A phenylalanine on a beta strand, close to a leucine-bearing helix and an acidic loop, is the landmark of one patch on UPF0102 protein BN582_00935, from Eubacteriales. Here that patch is the target for a nanobody, with a script choosing changes and applying them to the best design so far, the baseline. None of these binders has been made or tested, so every structure and binding effect is a prediction.

The target sequence: MKSQAKGKLGECIARIYLRLHLYKILEKNFRTNTGEIDIIAKKGETIVFVEVKFRTNTEKGLPREAVNYRKQKHIQNTALCYLKYKNCMESDIRFDVIEILNFKITHIKNAF

The starting nanobody: EVQLVESGGGLVEAGGSLRLSCVASGLTSDIYAMAWFRQVPGQEREFVSHIRWSSGSTYYADSVKGRFTISRDNAKNAMYLQMNELKPDDTAVYYCAANHFRVEDYSEPKHYQFWGQGTQVTVSS

Predicted complex (target, then binder):
């Protein structure tokens, strides 16, 4: 039960965390041909696109690593599709990362 | 998928004027806003001016207010920066940038997805 199961667990933990911090979950695993967004949420009037990263104790790059450029572009293109689909192009938006390491949650707002 | 090309840079004496242009091509229908940034070697890119594409609303860094004017021509997919009363401190490479999203911190380069290659502006004393 390796990366796929840990990924699903991490996404579940991240959604619980967000709900506890008064975010409304709008979508889970939103996909288009441009990519996938793990969580789309709303805080106040801001739509928040969240990438979930699940790290192991031994994962190298021990300082927190940014989402790589290619992944950022996929997330951004998919977010654009979502905003057009929902007719929300004028909404304030934010791209966040939630990192989970040994059940410790770090929420990096405005990550990119 | 959006390409940005700046032009209009050059050498000018202090007190002079220049007009920069930036033409966008590709998937330009999704541009939310465009901006000018500038960079001196060894320093981070500095915000100059921002324009929202549909409304035409404009914003300026304090250091250029009253001297620079940003404008756009939606039909030509072009943005302009009229720079008046130029000072030696305005010497920099000027970059055109564009983004797809409404963000509160429009002065931060990280929120812009597309960038031109830059045009040199040199102001001599």
């Amino acid at each position: 039960m390796k990366s796929q199961a840990k990924g699903k667990l991490g996404e579940c933990i991240a959604r619980i965390y967000l709900r506890l911090h008064l975010y409304k979950i709008l979508e889970k695993n939103f996909r288009t041909n441009t990519g996938e967004i793990d969580i789309i949420a709303k805080k106040g009037e801001t739509i928040v696109f969240v990438e979930v990263k699940f790290r192991t104790n031994t994962e190298k790059g021990l300082p927190r690593e940014a989402v790589n450029y290619r992944k950022q572009k996929h997330i951004q293109n998919t977010a654009l599709c979502y905003l057009k689909y929902k007719n929300c192009m004028e909404s304030d938006i934010r791209f966040d990362v939630i990192e989970i390491l040994n059940f410790k949650i770090t929420h990096i707002k405005n990550a990119f | 998928e959006v390409q940005l090309v700046e032009s209009g840079g050059g050498l000018v004496e202090a007190g002079g004027s220049l007009r920069l242009s930036c033409v966008a091509s590709g998937l330009t229908s999704d541009i939310y806003a465009m901006a000018w940034f500038r960079q001196v070697p060894g320093q981070e890119r500095e915000f100059v001016s921002h324009i929202r594409w549909s409304s035409g609303s404009t914003y300026y860094a304090d250091s250029v207010k009253g001297r620079f004017t940003i404008s756009r021509d939606n039909a030509k997919n072009a943005m302009y920066l009229q720079m008046n009363e130029l000072k030696p401190d305005d010497t920099a490479v000027y970059y055109c940038a564009a983004n797809h999203f409404r963000v509160e911190d429009y002065s931060e380069p990280k929120h812009y997805q597309f960038w031109g290659q830059g045009t040199q502006v040199t102001v001599s004393s």

Numbering runs sequentially along each chain and follows no antibody scheme. At the start, the binder's CDR3 loop sets F101 against target Q76, A79, L80 and L83 on the helix and I93 and F95 on the strand. Next door, binder R102 forms a salt bridge with target D92, while CDR1 and CDR2 reach target K84 and E90.

What happens with H100P/E104P, which puts two prolines in CDR3?

Result: The modelled interaction gets weaker. In the baseline, binder H100 rests on target L80 and binder E104 grazes target D92, but the new design cannot be placed reliably. Proline restricts the backbone, so an altered loop shape is one possible cause.

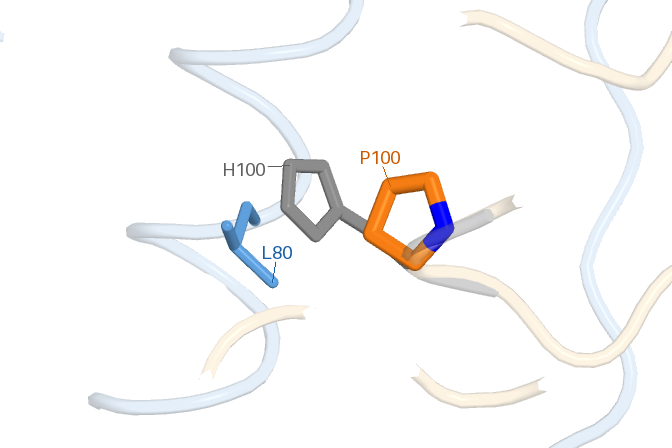
H100P beside target L80, with the old side chain in gray, the new one in orange and the target in blue. Throughout, dashed lines are the polar contacts of just the one model drawn; the text follows the consensus of the predictions, so the two can differ.

How does R52M/F101L, spanning CDR2 and CDR3, compare?

Result: It is far inferior by the score, and its position on the target is uncertain. Methionine cannot reproduce the salt bridge from binder R52 to target E90, and leucine offers less surface than the F101 ring. Either loss could matter.

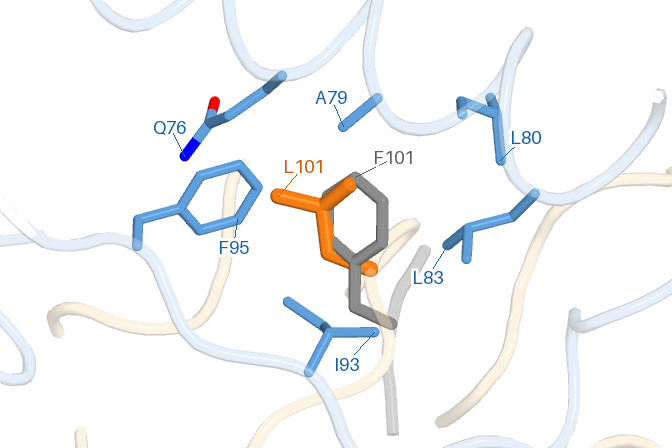
F101L laid onto the earlier design's pose, among target Q76, A79, L80, L83, I93 and F95.

What about F101L/K110A, both in CDR3?

Result: The modelled interaction gets much weaker, and no dependable arrangement emerges. Alanine lacks the amine that binder K110 uses to hydrogen bond to the backbone of target N110. With binder R52 intact this time, suspicion falls on the shared change, F101L.

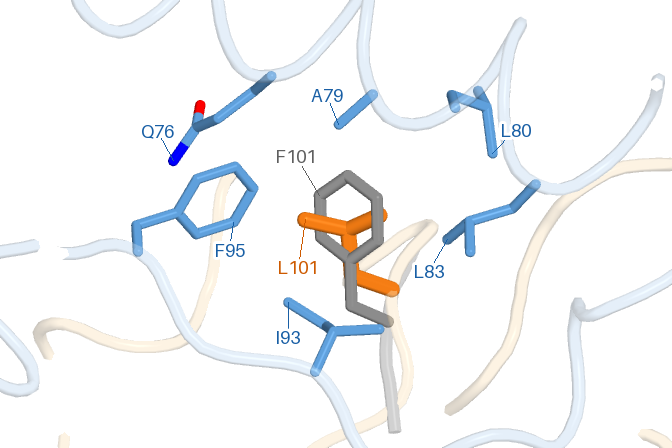
F101L overlaid on the earlier pose, near target L80, L83 and F95.

Does R52Y/E104G shift the prediction?

Result: The design is inferior by the score, with no clear placement. Tyrosine removes the binder's positive charge opposite target E90, and glycine may loosen CDR3 where it skims target D92. The two effects cannot be separated here.

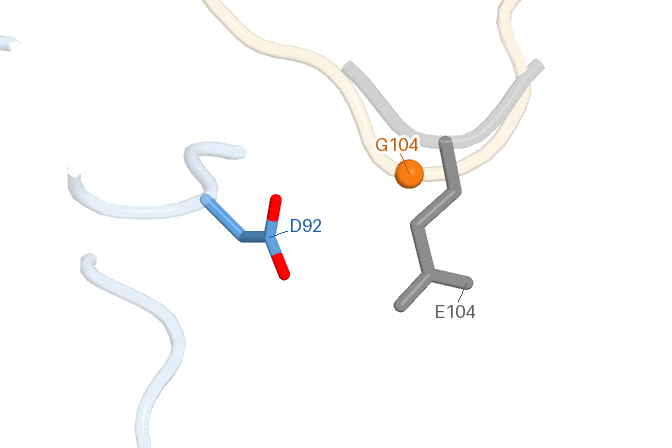
E104G next to target D92.

How do the nearby CDR3 changes H100N/R102Y fare?

Result: A much weaker modelled interaction follows. In the baseline, binder H100 leans on target L80, while binder R102 lies along target S91 and D92 and makes a backbone-to-backbone hydrogen bond with target I93. The new contacts are unresolved, but tyrosine cannot replace arginine's salt bridge to D92, a plausible cost.

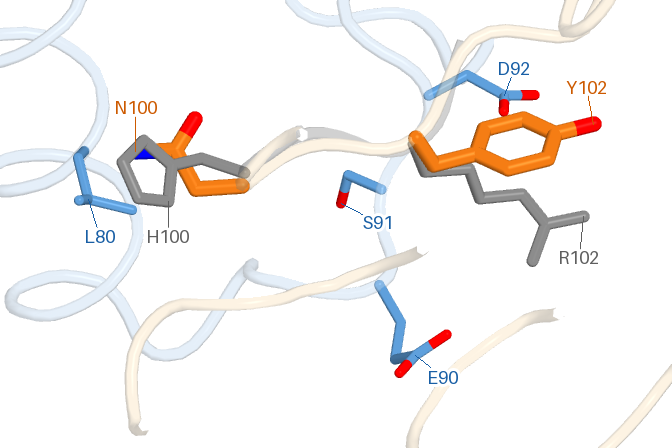
H100N/R102Y laid onto the earlier pose, with target L80, E90, S91 and D92.

What do the charges introduced by Y32K/R102E do?

Result: By the score, this design is far inferior, and it finds no trustworthy fit. It replaces binder Y32, a CDR1 hydrogen bond partner of target E90, and reverses the charge facing target D92. A glutamate there would probably be repelled by the acidic loop.

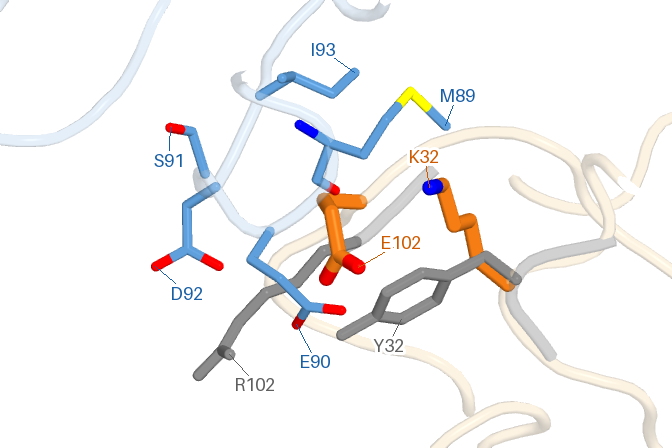
Y32K/R102E overlaid on the earlier pose, along target M89 through I93.

Where does F101N/E104K take CDR3?

Result: The modelled interaction becomes far weaker, leaving the geometry in doubt. Small, polar asparagine seems a poor substitute for a ring lying against target leucines, isoleucine and phenylalanine. Any attraction between the new lysine and target D92 apparently fails to compensate.

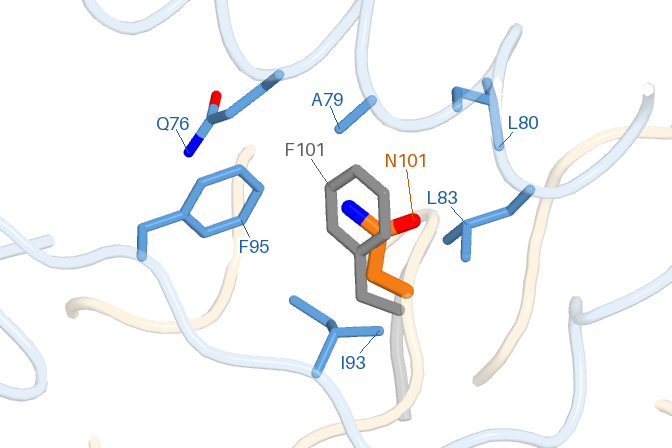
F101N laid onto the earlier pose, facing target L80, L83, I93 and F95.

And D30Y/F101I, in CDR1 and CDR3?

Result: This one is far inferior by the score, with no reliable placement. Tyrosine gives up the charge behind binder D30's salt bridge to target K84. Isoleucine keeps binder position 101 hydrophobic, but its branched shape may not cover the patch as a flat ring does.

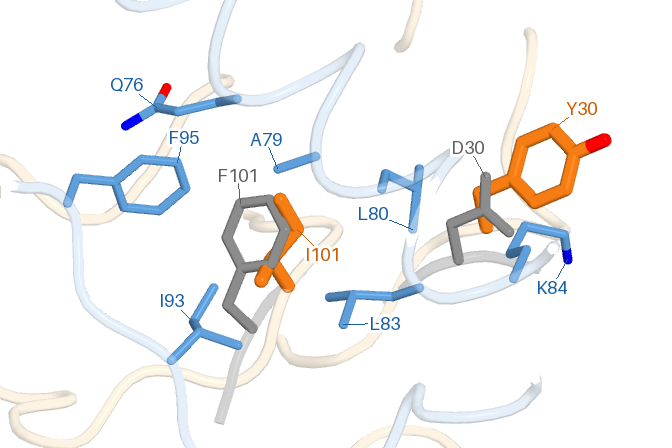
D30Y/F101I with target Q76, A79, L80, L83, K84, I93 and F95.

What comes of F101L/K110S?

Result: The modelled interaction weakens sharply, and the binder's orientation is unsettled. Serine can hydrogen bond, but may be too short to reach target N110 as lysine does. F101L has now fared badly with three different partners, which points to the ring without isolating it.

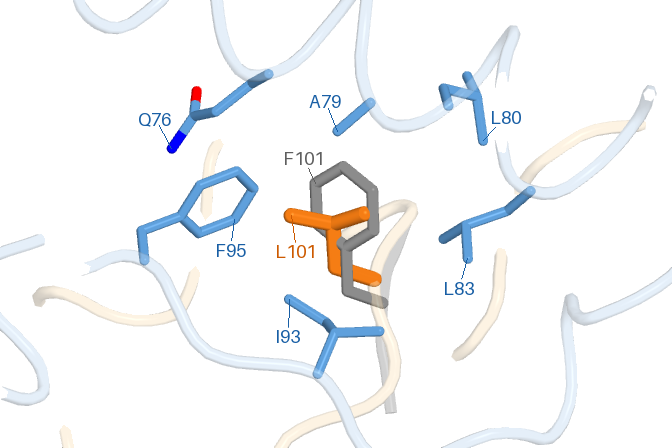
F101L overlaid on the earlier pose, beside target Q76, A79, L80 and F95.

How does the starting nanobody respond to Y32N/E104P?

Result: The modelled interaction gets stronger, and this becomes the baseline. Binder N32 holds no steady contact, so the tyrosine's hydrogen bond to target E90 is gone. Binder P104 brushes target I93, R94 and N110 instead of D92. Binder R102 shifts its packing from target D92 to E90, and binder D30 comes off target L80.

These contacts do not readily explain the gain. Removing a negative charge near target D92 might help, although earlier designs that remove it alongside other changes fare worse.

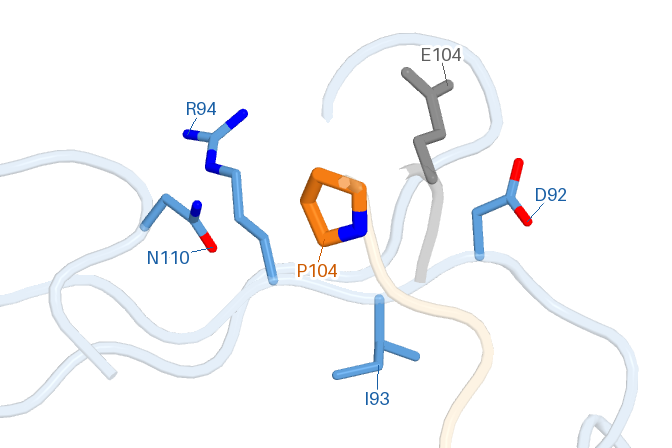
E104P among target D92, I93, R94 and N110.

From this baseline, what does V103R/P104A do in CDR3?

Result: It is superior by the score, and both changes carry forward. Where valine only grazes target I93, binder R103 presses against it and hydrogen bonds to target N110 and the backbones of I93 and F112. Binder A104 makes only glancing contact with target D92. Elsewhere, binder N32 gains a hydrogen bond to the target's M89 backbone, binder Q113 gains one to target Q76, and binder R102 settles back from target E90 onto D92.

Arginine's long stem and hydrogen-donating tip seem well suited to a spot that mixes hydrophobic side chains with available backbone, though releasing the proline may also contribute.

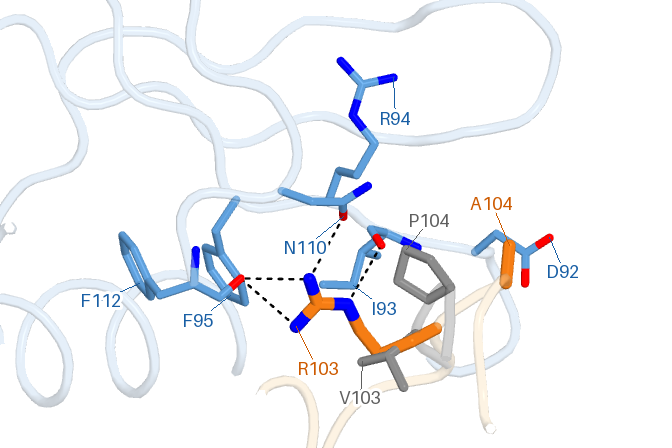
V103R/P104A with target D92, I93, R94, F95, N110 and F112.

What is the effect of S54A/R103V?

Result: The modelled interaction gets weaker, so the baseline stays. In CDR2, alanine loses the hydrogen bond from binder S54 to target E90. In CDR3, valine trades arginine's hydrogen bonds for a light touch on target I93. A salt bridge from binder E1 to target K73 also disappears, so the cost may be spread over several places.

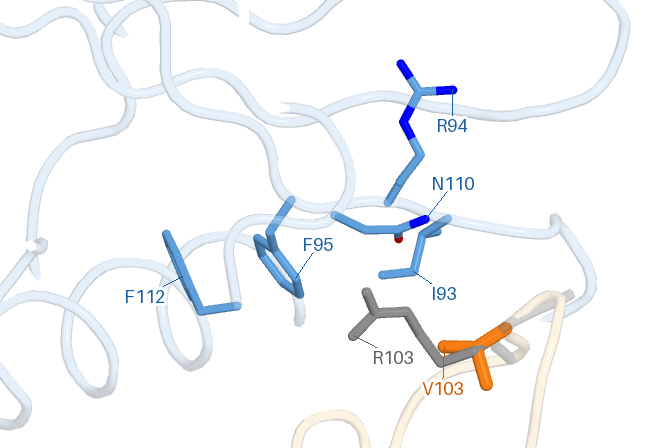
R103V near target I93, R94, F95, N110 and F112.

How about H100P/R103V?

Result: The pair is far inferior by the score. Binder P100 still rests on target L80 and binder V103 on target I93, but the arginine's hydrogen bonds vanish. So do the links from binder E1 and Q113 to target K73 and Q76, respectively. The larger drop than with S54A/R103V suggests that proline at 100 carries its own penalty.

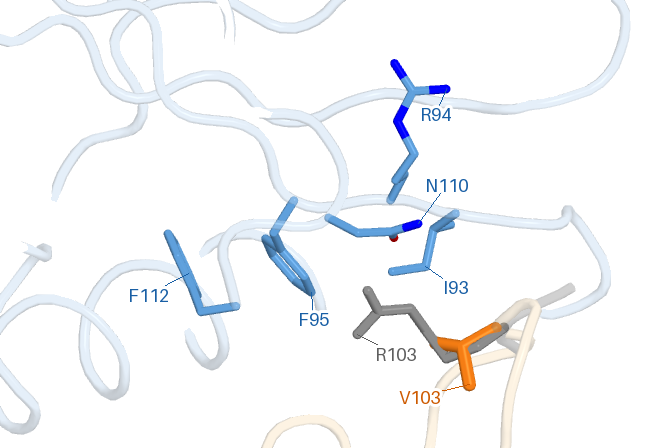
R103V shown against target I93, F95, N110 and F112.

What follows from the two serines of D30S/R102S?

Result: The modelled interaction is much weaker. Binder S30 loses the salt bridge to target K84 and scarcely reaches L80. Binder S102 touches target E90 and keeps the backbone hydrogen bond with I93, but loses the salt bridge to D92. Binder R52 picks up that aspartate instead, which appears insufficient to offset the losses.

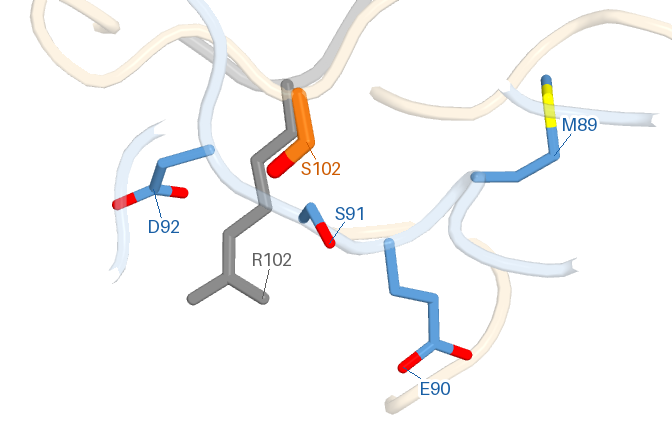
R102S beside target M89, E90, S91 and D92.

Does D30E/H111S make a difference?

Result: The design is about level by the score, and the baseline is kept. Binder E30 preserves the salt bridge to target K84, while serine in CDR3 gives up binder H111's contact with target N110. Unless the effects cancel, charge seems to matter more than length at position 30, and the histidine contact looks dispensable.

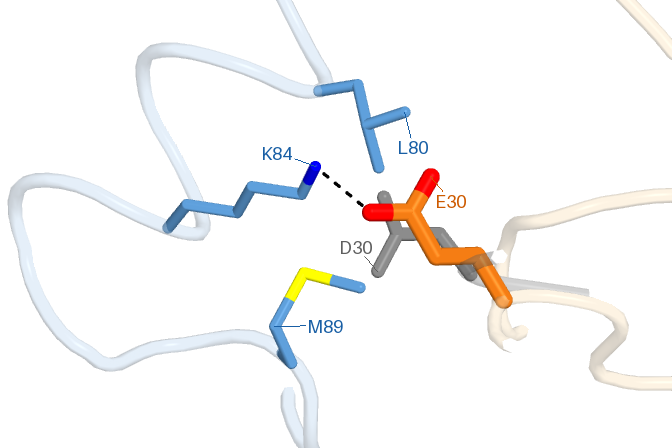
D30E with target L80, K84 and M89.

What does S54R/N99T bring to CDR2 and CDR3?

Result: The modelled interaction gets stronger, giving a new baseline. Binder R54 lies against target E90 in place of serine's hydrogen bond, and binder position 99 has no steady contact before or after. Binder R102 and R103 lose hydrogen bonds to the backbones of target E90 and I93, respectively. Extra positive charge near the acidic loop may help, or threonine may support CDR3's shape, but the contacts alone do not account for the gain.

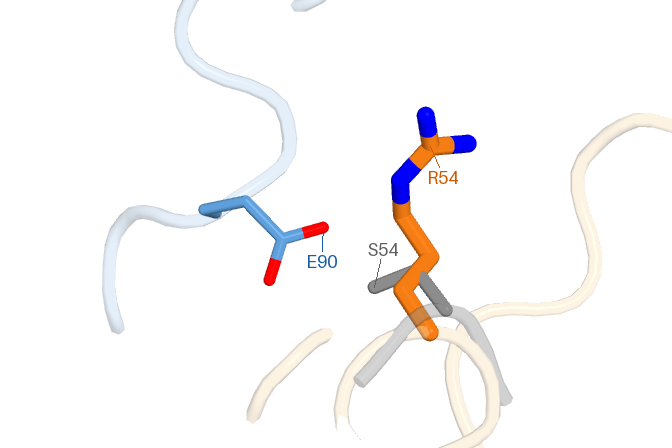
S54R next to target E90.

How does N32Y/R103V, which restores two starting residues, perform?

Result: It comes out inferior by the score and is not kept. Binder Y32 rests on and hydrogen bonds to target E90, replacing asparagine's bond to the M89 backbone. Binder V103 only skims target D92 and I93, whereas arginine lies against I93 and F95 and bonds to the F112 backbone. That lost reach is a likely contributor.

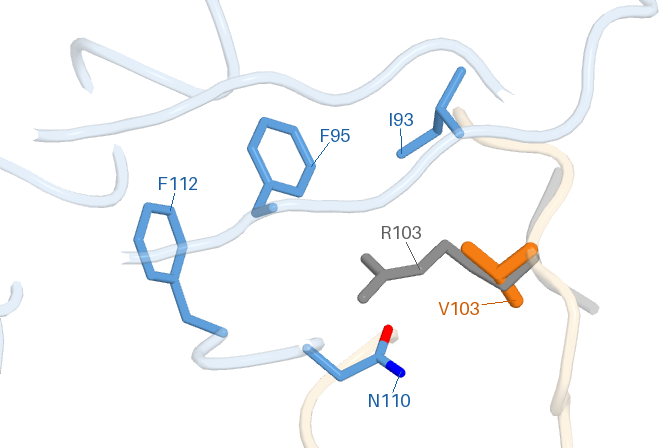
R103V among target I93, F95, N110 and F112.

The best design overall is therefore Y32N/S54R/N99T/V103R/E104A relative to the start. It is far superior to the starting nanobody by the score, and its interface is predicted with confidence.

Its sequence: EVQLVESGGGLVEAGGSLRLSCVASGLTSDINAMAWFRQVPGQEREFVSHIRWRSGSTYYADSVKGRFTISRDNAKNAMYLQMNELKPDDTAVYYCAATHFRRADYSEPKHYQFWGQGTQVTVSS

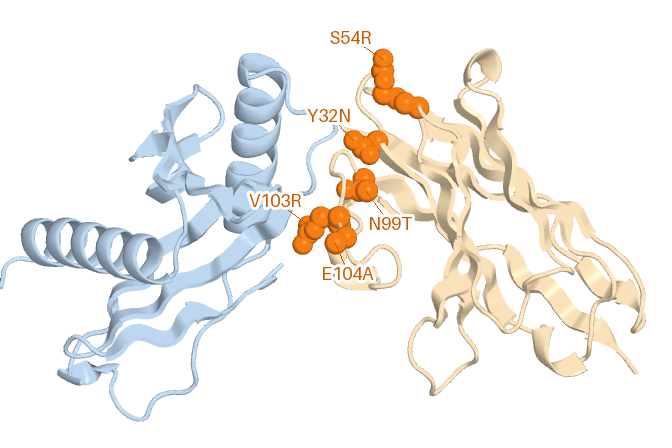
The whole final complex, with the target in pale blue, the binder in pale orange and side chains that differ from the start as orange spheres.

For this target, the predictions favor an interface built around binder positions 101 to 103. They prefer phenylalanine at 101 to cover the target's hydrophobic helix and strand, arginine at 102 to pair with target D92, and arginine at 103 to lie along target I93 and F95 and reach the F112 backbone. Around that core, they favor an acidic side chain at binder position 30 for target K84 and histidine at binder position 100 against target L80. Binder N32 and R54 face the target's M89 and E90 in the best design, while binder T99 and A104 have no clear contact role.

Because the changes all come in pairs, these assignments are inferences. The patterns the predictions disfavor are a smaller, nonaromatic side chain at binder position 101, loss of charge at 30, 52 or 102, proline at 100, and a return to valine at 103.